# Covering a helical face of the Paenibacillus larvae glycerol operon regulatory protein

A surface that mixes oily and charged side chains poses two problems at once. A binder must fit the nonpolar groups closely enough to exclude water, yet leave the polar groups with water or a suitable partner. This site on the glycerol operon regulatory protein from Paenibacillus larvae was such a surface: mostly helical, rich in leucine, valine and aromatic rings, and dotted with glutamate, lysine and arginine.

Target sequence: MTKVVDNMLKTLEKSLDLLEHFTEETPSWGVRELAKKMGLSHSIVYRILATYKKRGYLRQNPDTKKYELGLKFWGFGRLVQVG

Starting minibinder: SDREALEAFFDRIERRFKGFPRLLRQLNPLVDRIRPVHDKIMRARAQGGSEEELQAIFERNEESLLVIVAPMAALLAQLRAEKRARAARQ

Modelled complex:
Amino acid sequence: MTKVVDNMLKTLEKSLDLLEHFTEETPSWGVRELAKKMGLSHSIVYRILATYKKRGYLRQNPDTKKYELGLKFWGFGRLVQVG
Amino acid sequence: SDREALEAFFDRIERRFKGFPRLLRQLNPLVDRIRPVHDKIMRARAQGGSEEELQAIFERNEESLLVIVAPMAALLAQLRAEKRARAARQ
Repeated sequence: MTKVVDNMLKTLEKSLDLLEHFTEETPSWGVRELAKKMGLSHSIVYRILATYKKRGYLRQNPDTKKYELGLKFWGFGRLVQVG
Repeated sequence: SDREALEAFFDRIERRFKGFPRLLRQLNPLVDRIRPVHDKIMRARAQGGSEEELQAIFERNEESLLVIVAPMAALLAQLRAEKRARAARQ
């Protein structure tokens, strides 16, 4: 298996799993606490969070620096409940 | 093989939707949007592309792939809610 393809598929699974952590019970996450929860490096988690923020799927509280689901996530065909 | 790995990845996700064909139909177009990026990497490899060239293709497409993954995560959240609702009626 090509190393890049393996890395791509692993990145996609991590990215999918990451968004599943944002729930009604735990609606916001900091980089450090999410990386610890997922057993991933801070740099990998930060890169995924930064991309989702840039694309509007997450937003970041400017005071706490924690991330939460953004309005674009709510626009997915009225996917009303996450979590 | 690389194609087998991709299909196994799709199978792992799709199997989670067993018994929920309406949600699976919504998932399928998203899965189809991942395949072209994989195919692009495979074509570059077949043409003798270096690991660096293949990595560059992935990096240029990573953001687009994450845009596809987000609605997949939303479908999984909806799946979980529907599974809970179905179990509560048992």

All structures and effects described here were computed, and none rests on a binding measurement.

The binder had 90 residues in three helices. Its first helix lay against target residues from Met1 to Glu20, its second touched the same stretch, and its third ran from the target's Val4 past Tyr52 and Tyr57 to Phe76. Each design was made from the baseline, the best sequence up to that point, and compared with it.

## F58L/L75F

F58L/L75F scored far above the starting design and became the baseline. Both changes lay in the third helix. Phe58 had rested against the target's Met8 and Thr11, whereas the smaller Leu58 met Val4 and Met8. Leu75 had lacked a consistent partner, but Phe75 reached the target's Phe76 and Val80. Better fit at one nonpolar patch or added coverage at the other could explain the gain.

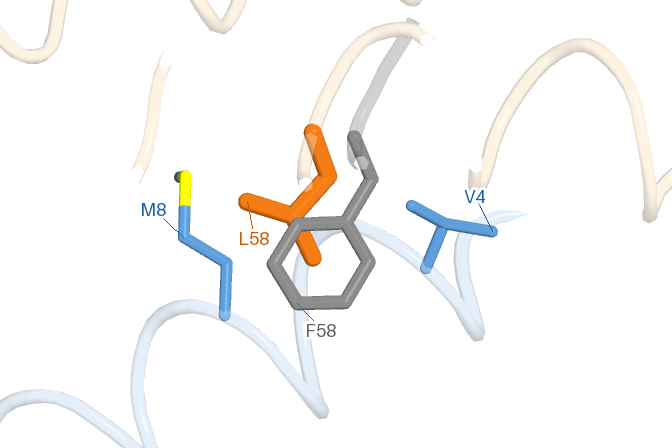
F58L beside target Val4 and Met8, with the old side chain (gray, laid onto the new pose), the new one (orange) and the target's residues (blue). These views use one predicted model apiece and draw its polar contacts as dashes; the discussion ignores those that don't recur across predictions.

## H38F/P71Q

H38F/P71Q scored above the baseline and replaced it. In the second helix, Phe38 kept histidine's contact with the target's Val5, offering that hydrocarbon a less polar ring. Pro71 had touched the target's Tyr57, and Gln71 hydrogen-bonded to it while also contacting Phe76. Removing proline restores a backbone NH as well, which may have steadied the third helix. The two contributions could not be separated.

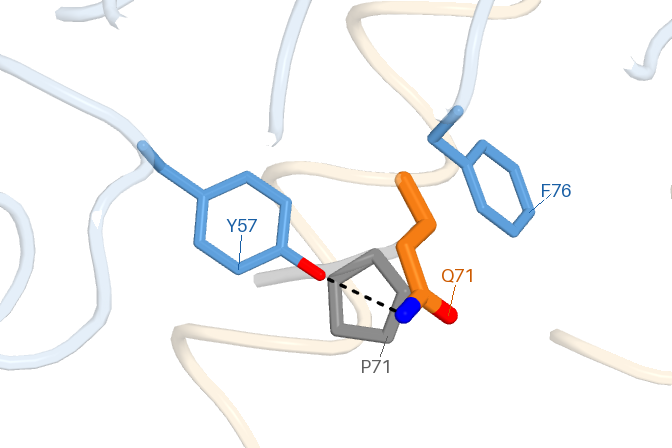
P71Q with target Tyr57 and Phe76.

## R16N/R22N/I34V

R16N/R22N/I34V scored level with the baseline, which was kept. Asn16 gave up arginine's salt bridge to the target's Glu20, and Asn22 lost the contact with its Gly83. Val34, like the isoleucine before it, only grazed target Met8 and Leu12. The arginine contacts seemed dispensable, perhaps because water competes well for such partners.

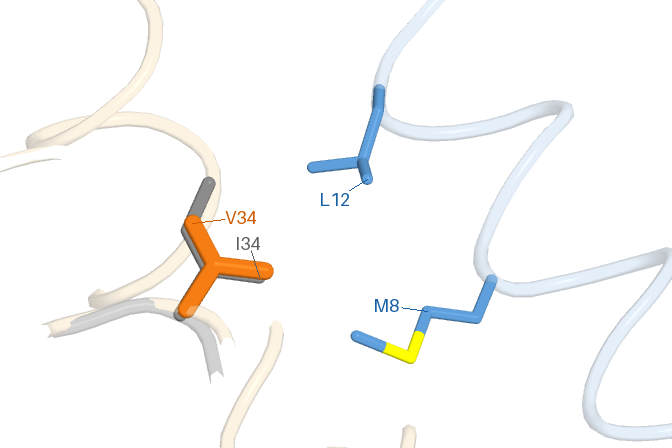
I34V near target Met8 and Leu12.

## Q26H/F75M

Q26H/F75M was expected neither to help nor to hurt and was set aside. Gln26, in the second helix, had hydrogen-bonded to the backbone of target Gln81, while His26 leaned on Val80 instead. Met75 retained phenylalanine's contacts with target Phe76 and Val80, suggesting that a flexible nonpolar chain could stand in for the ring.

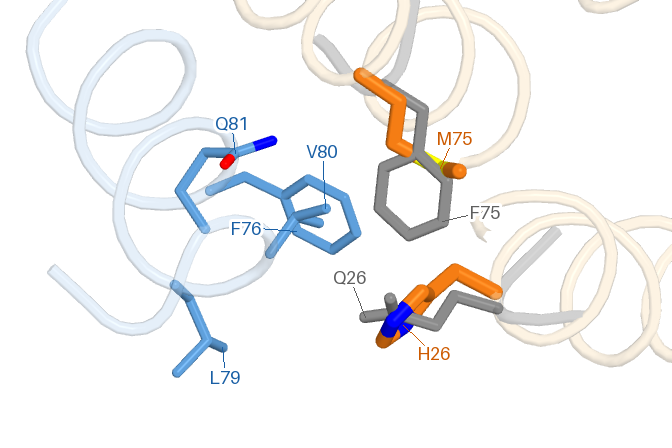
Q26H and F75M with target Phe76, Leu79, Val80 and Gln81.

## L30V/A73V

The baseline also stayed after L30V/A73V, which scored about the same. Shortening Leu30 removed its contact with the target's Phe76. Val73 met the same target residues as alanine had, Leu19 and Phe73, so its extra carbons were apparently accommodated without finding a new partner.

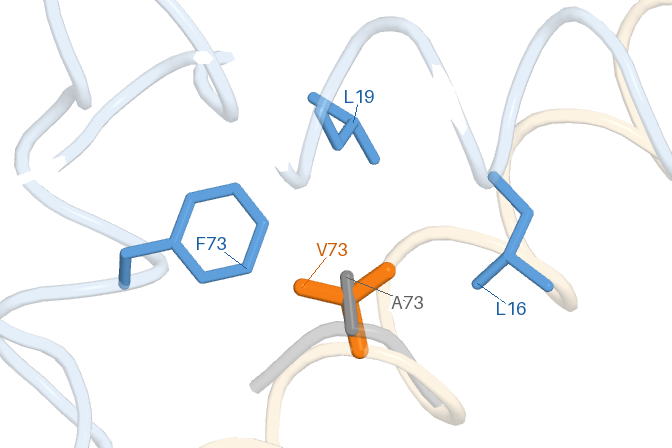
A73V among target Leu16, Leu19 and Phe73.

## L54Q/F75L/A77R

L54Q/F75L/A77R was expected to help, and all three changes were carried forward. Gln54 kept leucine's contact with the target's Val4. Leu75, the starting residue again, held target Val80 but let go of Phe76. Ala77 had touched only the target's Phe73, while Arg77 also lay against Trp74 and hydrogen-bonded to the backbone of Phe22. Arginine suits such a spot in principle, with a hydrocarbon stem for rings and a tip that donates hydrogen bonds. The binder's Arg22 also gained bonds to the target backbone at Val80 and Gly83, but this design alone could not assign credit.

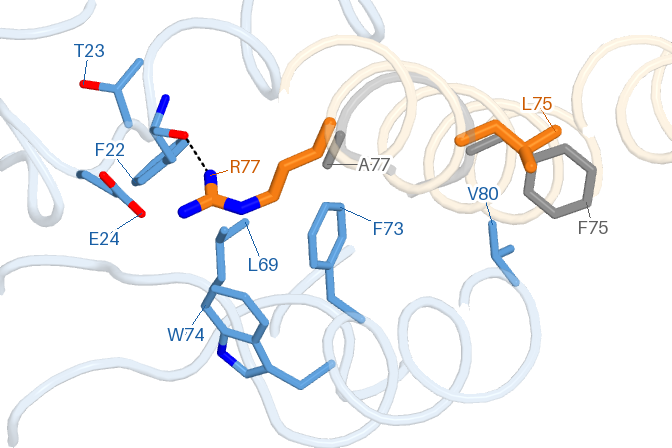
A77R and F75L with target Phe22, Phe73, Trp74 and Val80.

## R45K/Q54L

R45K/Q54L made no clear difference to the prediction and was not adopted. Lys45, in the second helix, preserved the hydrogen bond to the target's Thr2, though not arginine's broader contact with it. Leu54 touched target Val4 just as glutamine had, so the amide there appeared unnecessary.

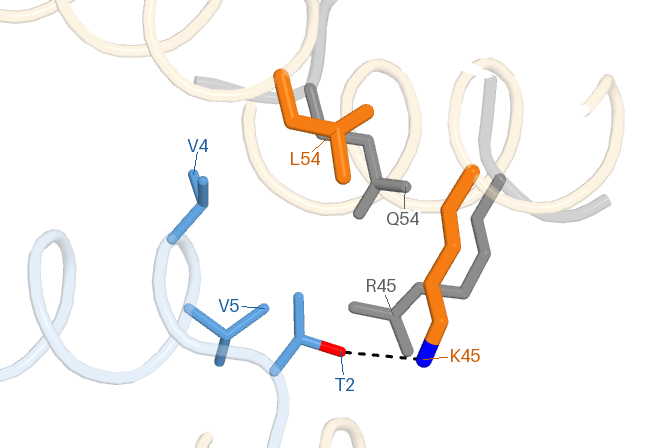
R45K and Q54L with target Thr2, Val4 and Val5.

## L58F/V67P/A73I

L58F/V67P/A73I scored far below the baseline and was dropped. Phe58 traded the target's Val4 and Asn7 for Thr11, keeping Met8. Pro67 held target Arg55 but lost valine's contact with Tyr57, and proline tends to bend a helix. Ile73 added target Leu16 and Glu20 to alanine's partners, possibly crowding a space that had tolerated valine. Any of the three could have contributed.

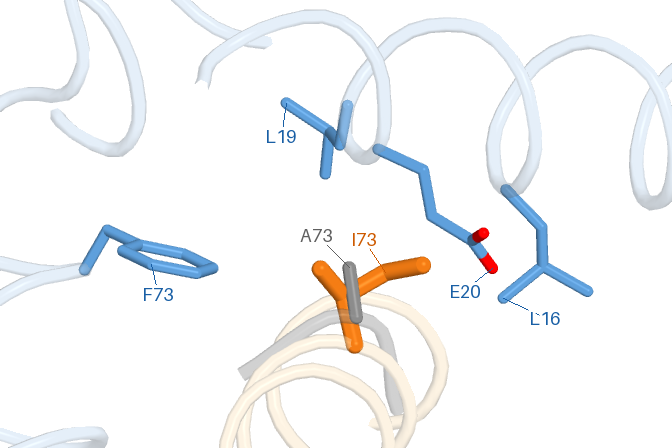
A73I among target Leu16, Leu19, Glu20 and Phe73.

## R45H/L65I

With R45H/L65I the design scored on a par with the baseline, which remained. His45 touched the target's Thr2 without arginine's hydrogen bond. Ile65, branched closer to the backbone than leucine, kept target Leu12 but lost Met8. Neither lost contact appeared essential.

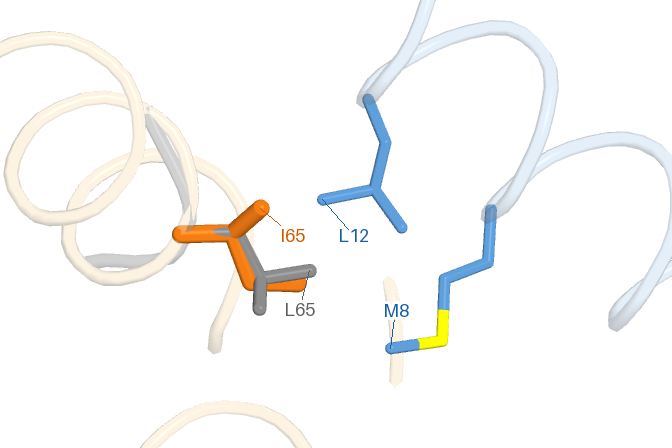
L65I with target Met8 and Leu12.

## F38M/E63Y

F38M/E63Y was expected to hurt greatly and was discarded. Met38 kept the target's Val5 but lost the ring's contact with Met8. Glu63, in the third helix, had formed salt bridges with both Lys54 and Arg55 of the target. Tyr63 still lay against target Thr51 and Arg55 but offered no negative charge. Leaving adjacent cations without their partner was a plausible cause, although thinner coverage at position 38 may have shared the blame.

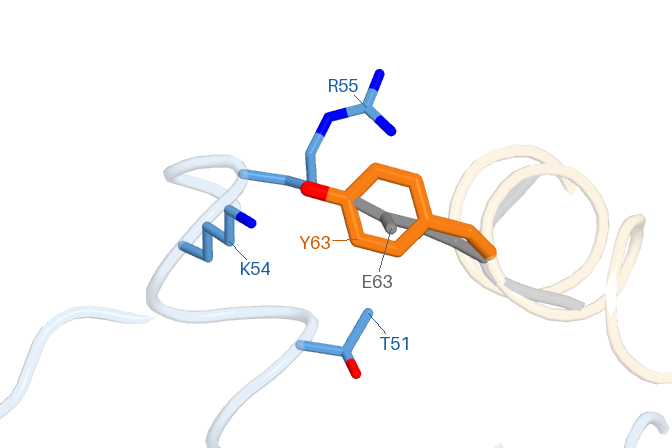
E63Y facing target Thr51, Lys54 and Arg55.

## D2I/R16K/R45Y

D2I/R16K/R45Y scored below the baseline and was not kept. Asp2, at the start of the first helix, had hydrogen-bonded to the target's Thr2, including its backbone. Ile2 could not, and sat against target Val5 and Asp6. Lys16 lost the salt bridge to target Glu20, and Tyr45 exchanged the bond to Thr2 for contacts with Met1 and Val4. Similar losses at 16 and 45 had been tolerated, so suspicion fell on position 2, or on stripping Thr2 of both partners.

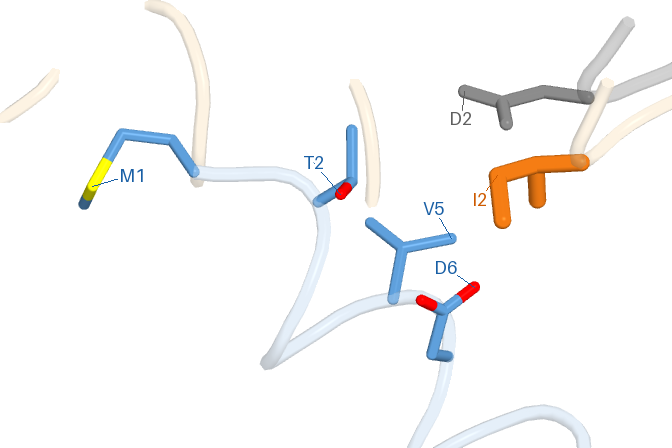
D2I with target Met1, Thr2, Val5 and Asp6.

## L66V/Q71L

L66V/Q71L scored far below the baseline and went no further. Leu66 had nestled among the target's Ser15, Thr51 and Tyr52, with a backbone hydrogen bond to Tyr52. The shorter Val66 lost Ser15 and that bond. Leu71 contacted target Tyr57 and Phe76 but could not replace glutamine's hydrogen bond to the tyrosine. The middle of the third helix thus lost both reach and polar anchoring, and either might have mattered.

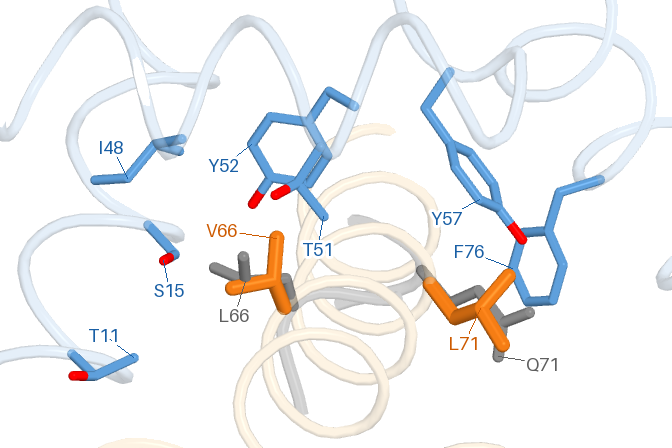
L66V and Q71L with target Ser15, Thr51, Tyr52, Tyr57 and Phe76.

## Q71I/L76D

Q71I/L76D was likewise expected to hurt badly, so the baseline stood. Ile71 touched the target's Tyr57 and Phe76, again without the hydrogen bond. Leu76 had covered target Leu16, whereas Asp76 gave up that contact and placed a negative charge near Glu20. Repulsion probably added to the cost, so this was not a clean test of Gln71.

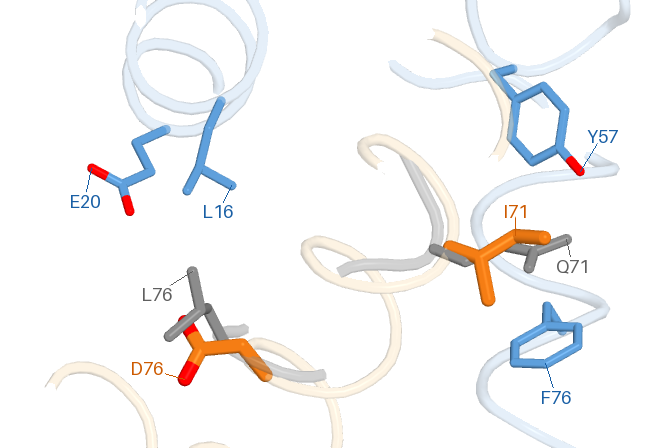
Q71I and L76D with target Leu16, Glu20, Tyr57 and Phe76.

## D2N/L75R

D2N/L75R scored far below the baseline and was rejected. Although similar to aspartate in shape, Asn2 kept only the target's Val5, losing Met1 and the bonds to Thr2. Arg75 merely brushed target Phe76 and Val80, where leucine had rested on Val80. A charge presumably suited this patch less well than leucine, phenylalanine or methionine had, though the loss at position 2 could also explain the drop.

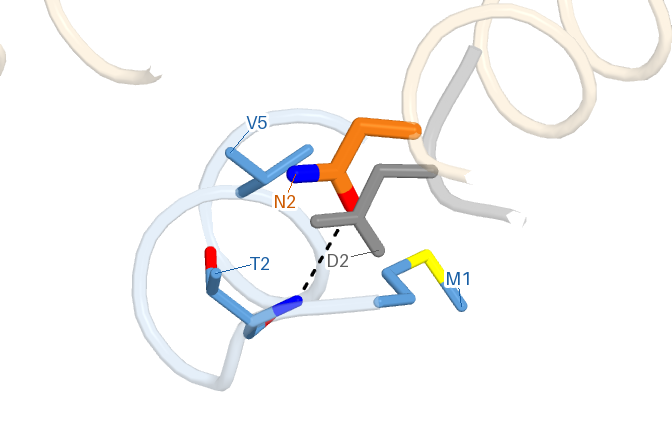
D2N with target Met1, Thr2 and Val5.

## A5L/L58N/A74Y

A5L/L58N/A74Y was expected to hurt and was left behind. Ala5 had had little contact with the target, while Leu5 reached its Thr2 and Asp6, and the binder's Asp2 lost contacts with target Met1 and Thr2. Polar Asn58 abandoned leucine's place against target Val4, Asn7 and Met8. Tyr74 added target Trp74 and Gly77 to alanine's Phe73 and Phe76. The added bulk either failed to repay the loss at 58 or was itself a burden.

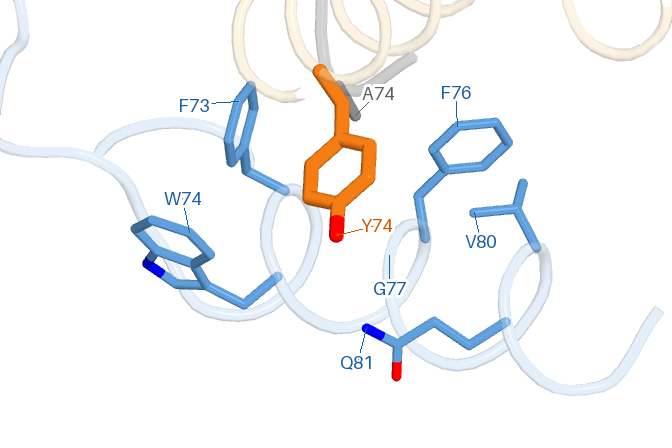
A74Y with target Phe73, Trp74, Phe76 and Gly77.

## Q54L/R77A

Q54L/R77A scored about even with the baseline, which was retained. Leu54 again touched the target's Val4. Ala77 kept target Phe73 but lost Trp74 and the bond to Phe22, and the backbone bonds made by the binder's Arg22 also vanished. These contacts therefore looked optional. Of the L54Q/F75L/A77R set only Leu75 remained here, suggesting that it accounted for much of that gain, although its contacts did not show why.

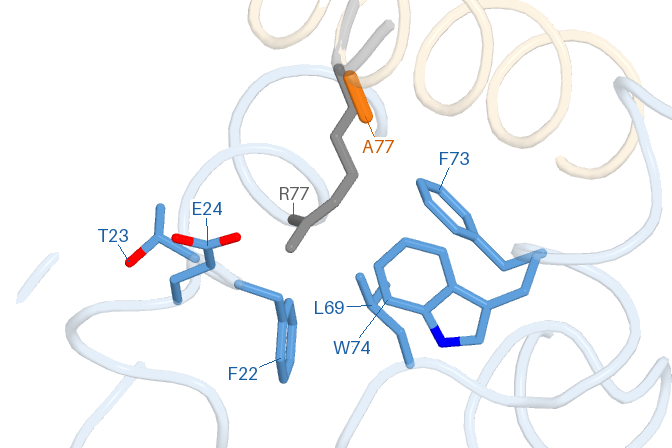
R77A with target Phe22, Phe73 and Trp74.

## D2Y/R84N

D2Y/R84N scored below the baseline and was not taken up. Tyr2 preserved the hydrogen bonds to the target's Thr2 and the contact with Val5, but lost Met1. Position 84, late in the third helix, had no lasting partner on the target as either arginine or asparagine. The contacts explained little, though aspartate's charge or small size may have mattered beyond its hydrogen bonds.

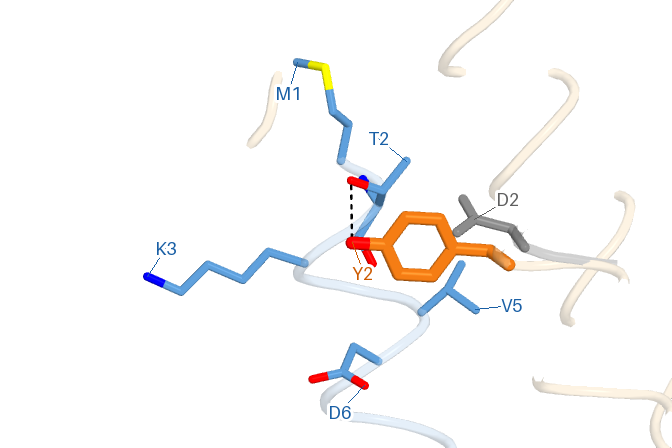
D2Y with target Met1, Thr2 and Val5.

## A70V/L76Y/R84Y

A70V/L76Y/R84Y was expected to hurt, leaving the baseline in place. Ala70 had fitted against the target's Tyr52 and Tyr57, and Val70 also met Leu19 and Phe73. Tyr76 kept leucine's contact with target Leu16 and added Glu20, while Tyr84 stayed clear of the target as arginine had. The larger residues may have wedged the third helix out of position, since touching more neighbours does not ensure a closer fit.

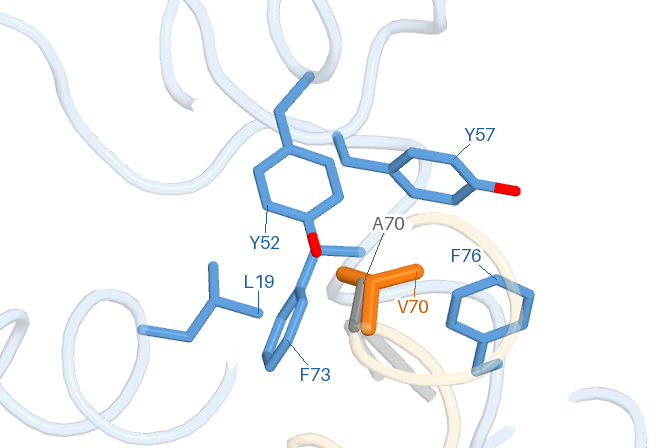
A70V among target Leu19, Tyr52, Tyr57 and Phe73.

## R12F/Q26L

R12F/Q26L scored below the baseline and was not carried forward. Phe12, in the first helix, lost arginine's salt bridge to the target's Glu13 and found no new partner. Leu26 kept the contact with target Val80 but lost glutamine's bond to its backbone. Because His26 had been tolerated without such a bond, the lost charge at 12 or the added nonpolar surface seemed the likelier cause.

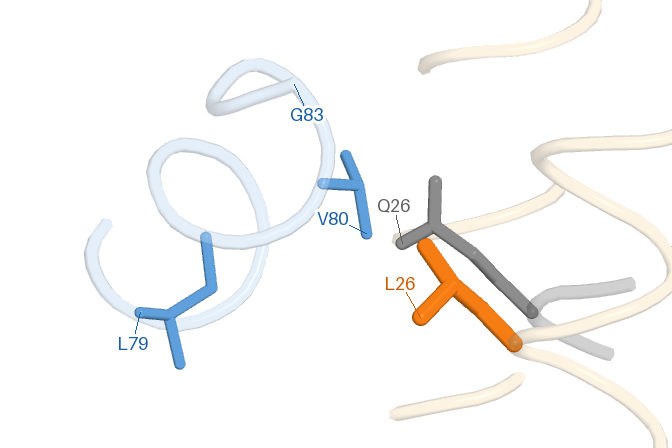
Q26L with target Leu79, Val80 and Gly83.

## What the predictions favored

The best design overall was the one produced by L54Q/F75L/A77R. It differed from the start by H38F/L54Q/F58L/P71Q/A77R and scored far above it, with a confidently predicted interface.

Final minibinder: SDREALEAFFDRIERRFKGFPRLLRQLNPLVDRIRPVFDKIMRARAQGGSEEEQQAILERNEESLLVIVAQMAALLRQLRAEKRARAARQ

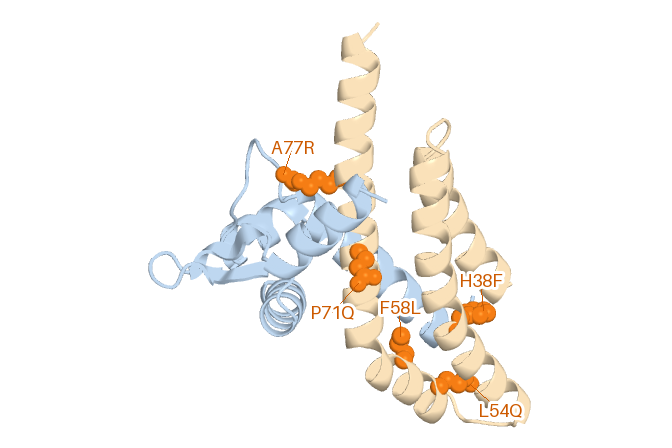
The final complex, with the target in pale blue, the binder in pale orange and side chains that differ from the start as orange spheres.

Since changes came in groups, the preferences at single positions remained inferences. The third helix carried most of the interface, and the predictions favored moderately sized nonpolar residues along it: Leu58 against the target's Val4 and Met8, Leu66 among Ser15, Thr51 and Tyr52, Leu75 on Val80, and Leu76 on Leu16. Small residues suited binder positions 70, 73 and 74, facing the target's aromatic rings, with valine tolerated at 73. From the second helix, Phe38 covered target Val5 and Met8.

The favored polar residues each had a specific partner: binder Asp2 with target Thr2, binder Glu63 with target Lys54 and Arg55, binder Gln71 with target Tyr57, and perhaps binder Arg12 with target Glu13. Binder positions 16, 22, 45, 54 and 77 were more forgiving.

The predictions argued against proline in the middle of the third helix, extra bulk beside the target's rings, a polar residue at 58, a charge at 75, and an acid at 76 near the target's Glu20. They favored side chains that fitted the nonpolar face closely while leaving those polar pairs intact.